# Designing a minibinder for a bacterial transcriptional repressor

The starting design is a 74-residue minibinder that lays its first helix along a bacterial transcriptional repressor, with its second helix touching a target loop.

Target: MDPTFENLKQELKKKNISLSFQRLKVLEYLTQNRCHPTVEQIFTELQKDIPTLSKTTVYNTLRILAEAGLVKVITIDERESRYDSLDT

Starting design: PPLPNESRDDILVEKEEALQPAVYAAARRYGVSVQEVARFARAHFERYIDELPNMSPEEFVRLFRRAYRAYRRQ

Here is the predicted structure of the unmutated complex.
């Protein structure tokens, strides 16, 4: 098991976020891709390996992670948000 | 008190994860792409969106398998 993925599990546990494979993959994607992706970009890449993933789950996961202080929301204009993980 | 959106998000995520093995199994059984089955699975979520909180993951998956089998028989 990738040590980085195990660290992400511990971060979610510390914040009282229910562990799920899909939520972990969203956070993992952000830690590995520092290109400030949008919800659409995250969804498009992750659904390749998670066929039942919904854009709703991605959006809500990002909101939960941001509220917990694990993700930073980057707003370029009022209609588009971008996301980055916070280094821990 | 818990955040309302977390509870609803937990329900959606639970059903999405529960359905994933059935999507792969259907793609293999019927010889179709995972993307085709996933498209049907998204429609299955839309059909039952208001009922998800009162439906077990096992029941949701069972309904999916039944619906997809019927769909393939058309």
């Amino acid at each position: 098991m990738d040590p980085t993925f195990e660290n992400l599990k511990q971060e979610l546990k510390k914040k009282n976020i229910s562990l799920s494979f899909q939520r972990l993959k969203v956070l993992e994607y952000l830690t590995q891709n520092r290109c400030h992706p949008t919800v659409e970009q995250i969804f498009t890449e992750l659904q390749k390996d998670i066929p039942t993933l919904s854009k709703t789950t991605v959006y809500n996961t990002l909101r939960i992670l941001a509220e917990a202080g694990l993700v930073k929301v980057i707003t370029i204009d009022e209609r588009e948000s971008r996301y980055d993980s916070l280094d821990t | 008190p818990p955040l309302p959106n977390e509870s609803r998000d937990d329900i959606l995520v639970e059903k999405e994860e529960a359905l994933q093995p059935a999507v792969y199994a259907a793609a293999r059984r019927y010889g179709v792409s995972v993307q085709e089955v996933a498209r049907f699975a998204r429609a299955h979520f839309e059909r039952y969106i208001d009922e998800l909180p009162n439906m077990s993951p096992e029941e949701f998956v069972r309904l999916f398998r039944r619906a997809y089998r019927a769909y393939r028989r058309q």

On helix 1, the binder's Asp9 and Asp10 form salt bridges with the target's Arg63 and Arg23, while Glu16 hydrogen-bonds to the target's Gln22, Ser54 and Thr57. The binder's Tyr24, Val34 and Ala38 gather around the target's Pro51.

All structures and outcomes here come from computational prediction, not measurement. Each trial edits the binder and is compared with the parent, the best design so far.

## Trial 1

Q: What does L12S do in helix 1?

A: Predicted binding is much weaker. Leu12 only grazes the target's Thr56, yet with serine the binder cannot be placed reliably. Serine is smaller and less helix-friendly, so the leucine may support the binder's own structure.

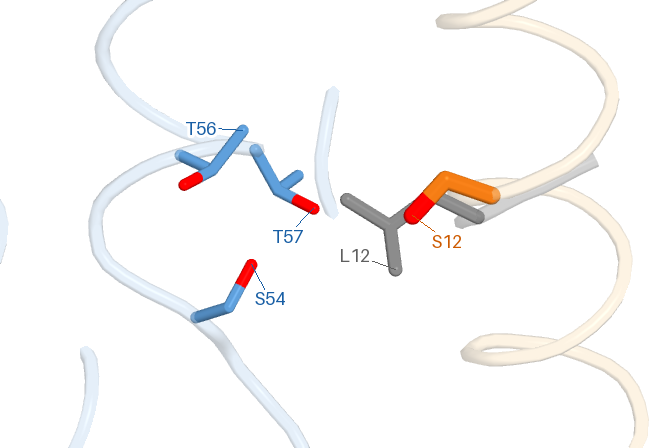
L12S near the target's Ser54, Thr56 and Thr57, with the old side chain gray, the new one orange and target residues blue. Dashes in these pictures mark polar contacts in a single prediction; a bond that most other predictions lack is treated as absent in the text.

## Trial 2

Q: How does L3F, in the N-terminal loop, fare?

A: It brings a predicted gain and becomes the parent. Leu3 rests against the target's Glu67, whereas Phe3 has no lasting target contact. The benefit may be indirect: the binder's Glu16, Arg42 and Phe45 gain packing against the target's Gln22, Phe43 and Ser54, respectively.

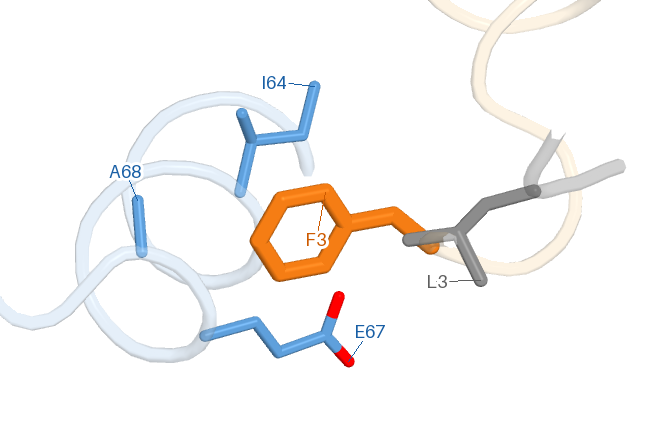
L3F with the target's Ile64, Glu67 and Ala68.

## Trial 3

Q: What follows from A38P in helix 2?

A: The modelled interaction gets much weaker. Both residues touch the target's Pro51, but contacts shift along helix 1, where Glu16 loses its hydrogen bond to the target's Gln22. Proline lacks a backbone NH and may distort helix 2.

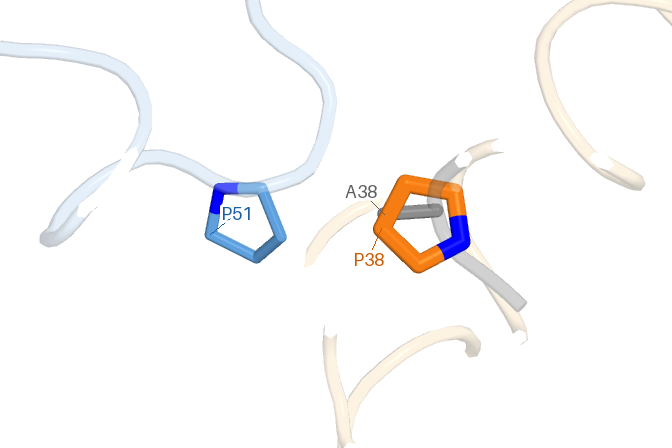
A38P beside the target's Pro51.

## Trial 4

Q: What is the effect of D9Q in helix 1?

A: The result is a large predicted loss. Gln9 keeps aspartate's hydrogen bond to the target's Asn60 but loses the Arg63 salt bridge and Ile64 packing. The binder's Val13 and Glu16 also lose packing on the target's Thr57, suggesting that the longer side chain displaces the helix.

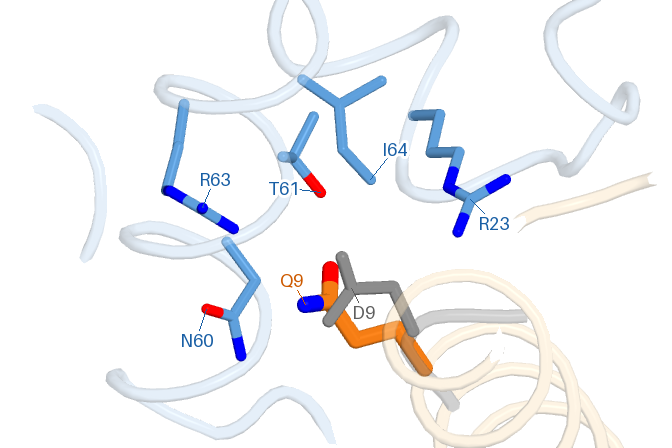
D9Q among the target's Asn60, Arg63 and Ile64.

## Trial 5

Q: What happens with E16S in helix 1?

A: Predicted binding is far weaker. Ser16 still hydrogen-bonds to the target's Gln22 and Thr52, but glutamate's bonds to Ser54 and Thr57 disappear, along with its packing. Serine is probably too short to span this polar site.

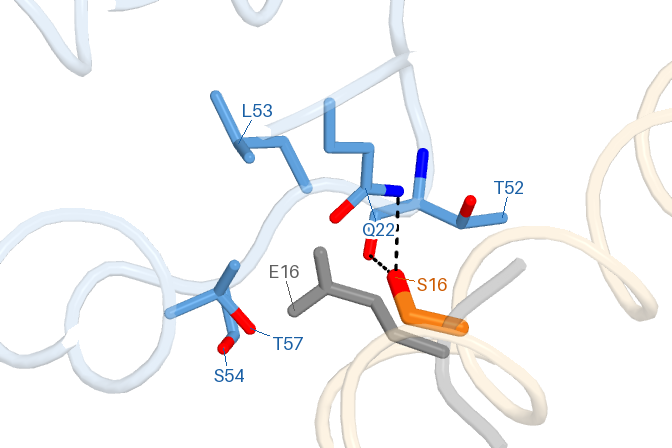
E16S with the target's Gln22, Thr52, Ser54 and Thr57.

## Trial 6

Q: And E16H, at the same position?

A: It is expected to hurt badly, and no dependable pose emerges. Histidine can form hydrogen bonds, but its rigid ring probably cannot replace a carboxylate that accepts them from the target's Gln22, Ser54 and Thr57.

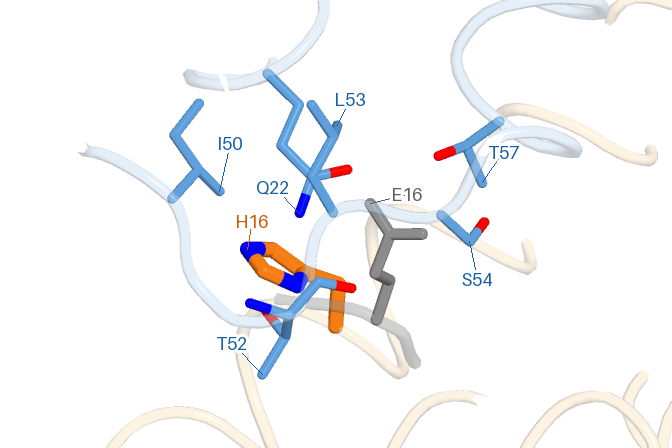
E16H laid onto the parent's pose, near the target's Gln22, Ser54 and Thr57.

## Trial 7

Q: What does R42N do in helix 2?

A: The modelled interaction gets far weaker. Arg42 hydrogen-bonds to the backbone of the target's Pro51 and lies against Phe43, Thr52 and Leu53, while Asn42 merely brushes Pro51. Arginine's reach seems to matter here.

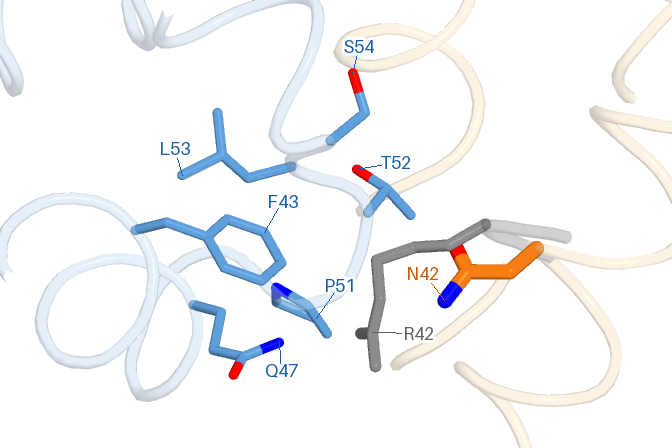
R42N with the target's Phe43, Pro51, Thr52 and Leu53.

## Trial 8

Q: How does F3M, in the N-terminal loop, compare?

A: Predicted binding is weaker. Neither residue holds a steady target contact, so local contacts do not explain this. Elsewhere, the binder's Glu16 loses packing on the target's Gln22 and Thr57, and Arg42 on the target's Phe43.

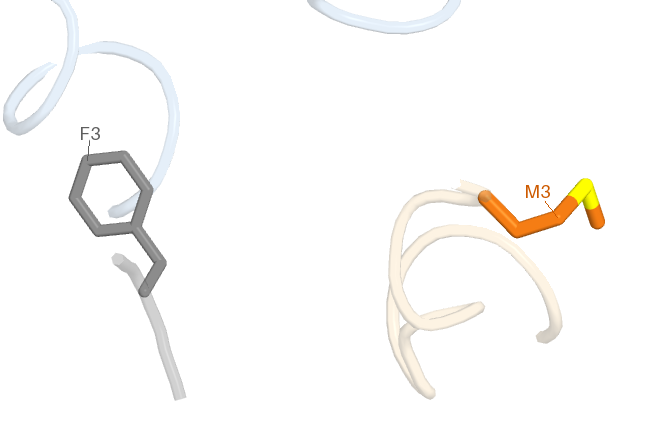
F3M, with the parent laid onto the new pose and no target residue close enough to draw.

## Trial 9

Q: What comes of R42D in helix 2?

A: It is predicted to be strongly deleterious, leaving the binder's placement uncertain. Aspartate is short, like asparagine, and cannot donate arginine's hydrogen bond to the backbone of the target's Pro51. Both substitutions point to a need for a long donor.

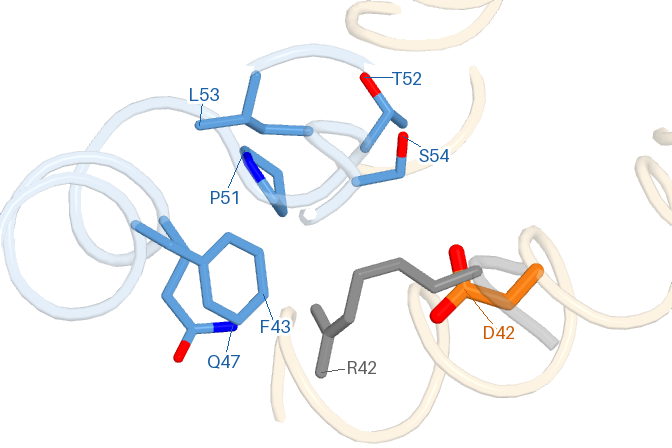
R42D near the target's Phe43, Pro51 and Leu53.

## Trial 10

Q: How does F45I in helix 2 turn out?

A: The modelled interaction gets stronger, and this edit is carried forward. Phe45 leans on the target's Ser54 and Thr57, whereas Ile45 makes no persistent contact. The binder's Leu12 gains packing on the target's Thr56, but Glu16 loses some contacts. Removing the ring may let helix 1 settle differently, though the contacts offer no clear explanation.

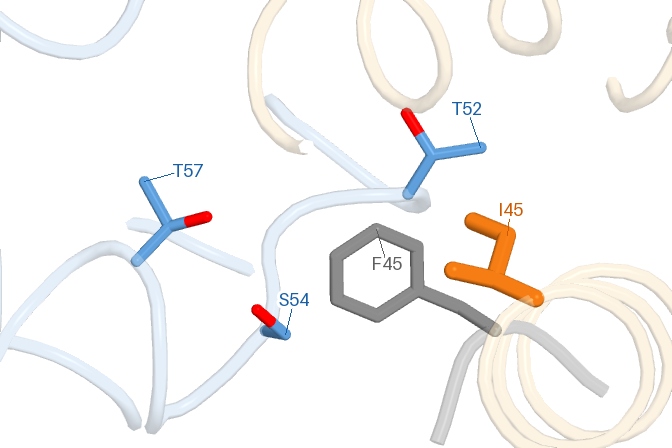
F45I with the target's Thr52, Ser54 and Thr57.

## Trial 11

Q: What is the effect of L19N in helix 1?

A: There is a large predicted loss, with no trustworthy pose. Leu19 has only a marginal contact with the target's Thr52. Polar asparagine may weaken the helix or its hydrophobic packing within the binder.

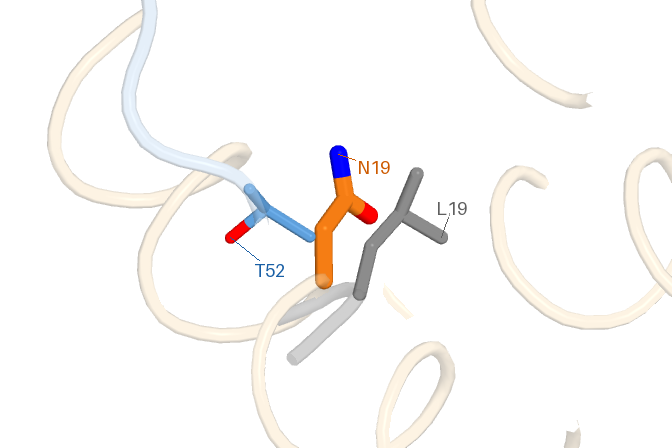
L19N laid onto the parent's pose beside the target's Thr52.

## Trial 12

Q: What happens with D10P in helix 1?

A: Predicted binding is much weaker, and no reliable arrangement is found. Proline removes the charge that pairs with the target's Arg23 and may also disrupt the helix. This trial cannot separate the two effects.

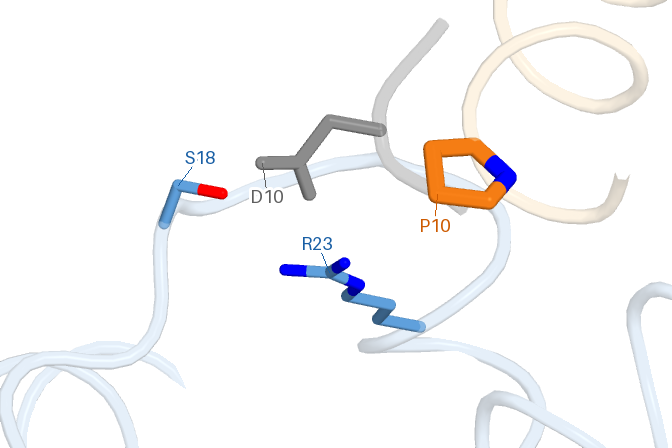
D10P near the target's Ser18 and Arg23.

## Trial 13

Q: What does E17D do in helix 1?

A: It is expected to hurt. Glu17 packs against the target's Phe21 and Gln22 and hydrogen-bonds to their backbone, while Asp17 only skims Gln22 and Thr52. The charge is unchanged, so the shorter reach is the likely cause.

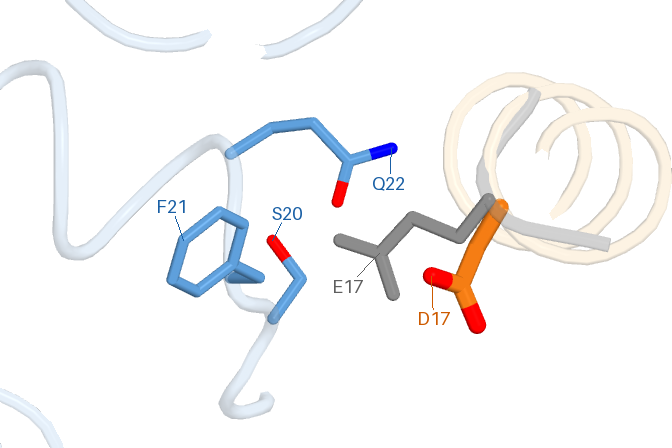
E17D with the target's Ser20, Phe21 and Gln22.

## Trial 14

Q: How does E16R in helix 1 fare?

A: It is predicted to be highly deleterious and yields no convincing pose. Arginine puts a bulky, positive donor where glutamate bonds to the target's Gln22, Ser54 and Thr57. Together with serine and histidine, it suggests that this site needs both glutamate's length and its carboxylate.

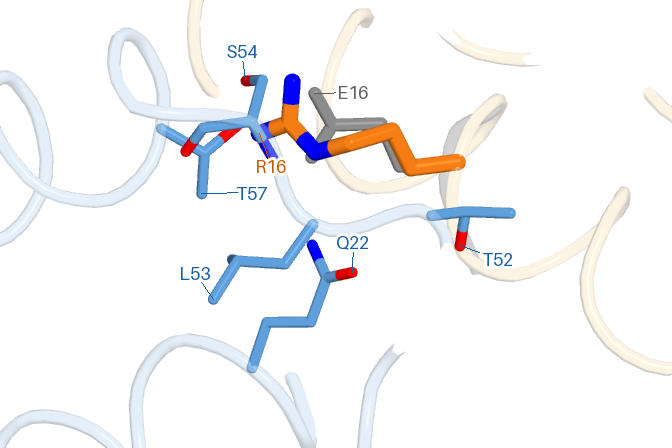
E16R laid onto the parent's pose, near the target's Gln22, Ser54 and Thr57.

## Trial 15

Q: What follows from D9A in helix 1?

A: Predicted binding is stronger, making this the new parent. Ala9 keeps packing on the target's Asn60 but gives up the hydrogen bond to it, the Arg63 salt bridge and the Ile64 contact. The binder's Val13 gains packing on the target's Ser20 and Gln22. Glutamine also lost the salt bridge, so alanine's advantage probably lies in its small size and helix preference.

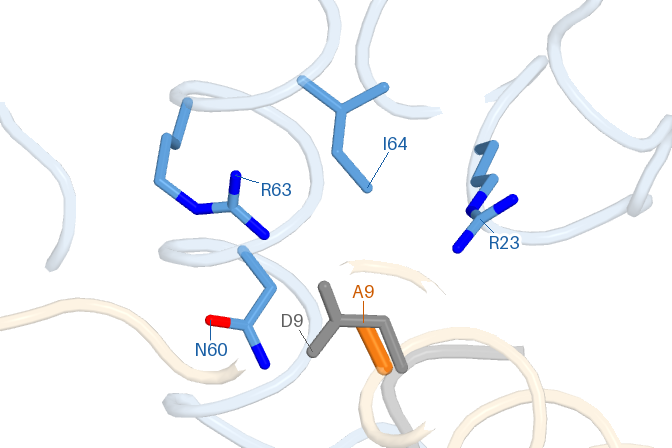
D9A among the target's Asn60, Arg63 and Ile64.

## Trial 16

Q: What is the effect of H44F in helix 2?

A: It is predicted to be neutral, so the parent stays. Neither ring engages the target consistently, which may be why the swap matters little.

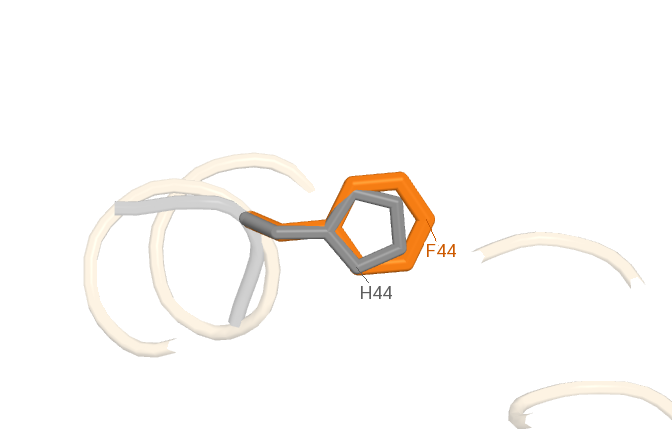
H44F, with no target residue close enough to draw.

## The final design

The best design combines L3F, F45I and D9A. Its predicted binding is much stronger than the starting design's, and its interface is modelled with confidence.

Final design: PPFPNESRADILVEKEEALQPAVYAAARRYGVSVQEVARFARAHIERYIDELPNMSPEEFVRLFRRAYRAYRRQ

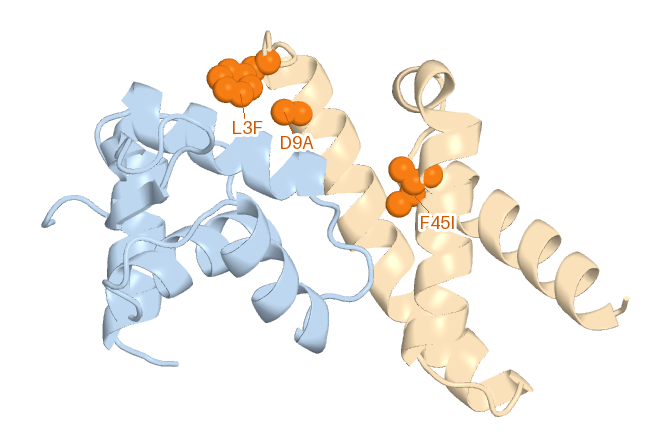
The final complex, with the target pale blue, the binder pale orange and the changed side chains as orange spheres.

## What this target wants

The predictions favor glutamates at binder positions 16 and 17, the first bonding to the target's Gln22, Ser54 and Thr57, the second to the backbone of Phe21 and Gln22. They also favor a long donor, Arg42, reaching the backbone of the target's Pro51. Asp10 remains paired with the target's Arg23, though only proline was tried in its place.

Facing the target's Asn60, small Ala9 is preferred to aspartate or glutamine. Phe3 and Ile45 are favored without steady target contacts, and leucines at 12 and 19 are worth keeping despite their modest contact.

The predictions argue against shortening binder residues 16, 17 or 42, reversing the charge at 16 or 42, putting small polar residues at 12 or 19, and placing proline at helical positions 10 or 38.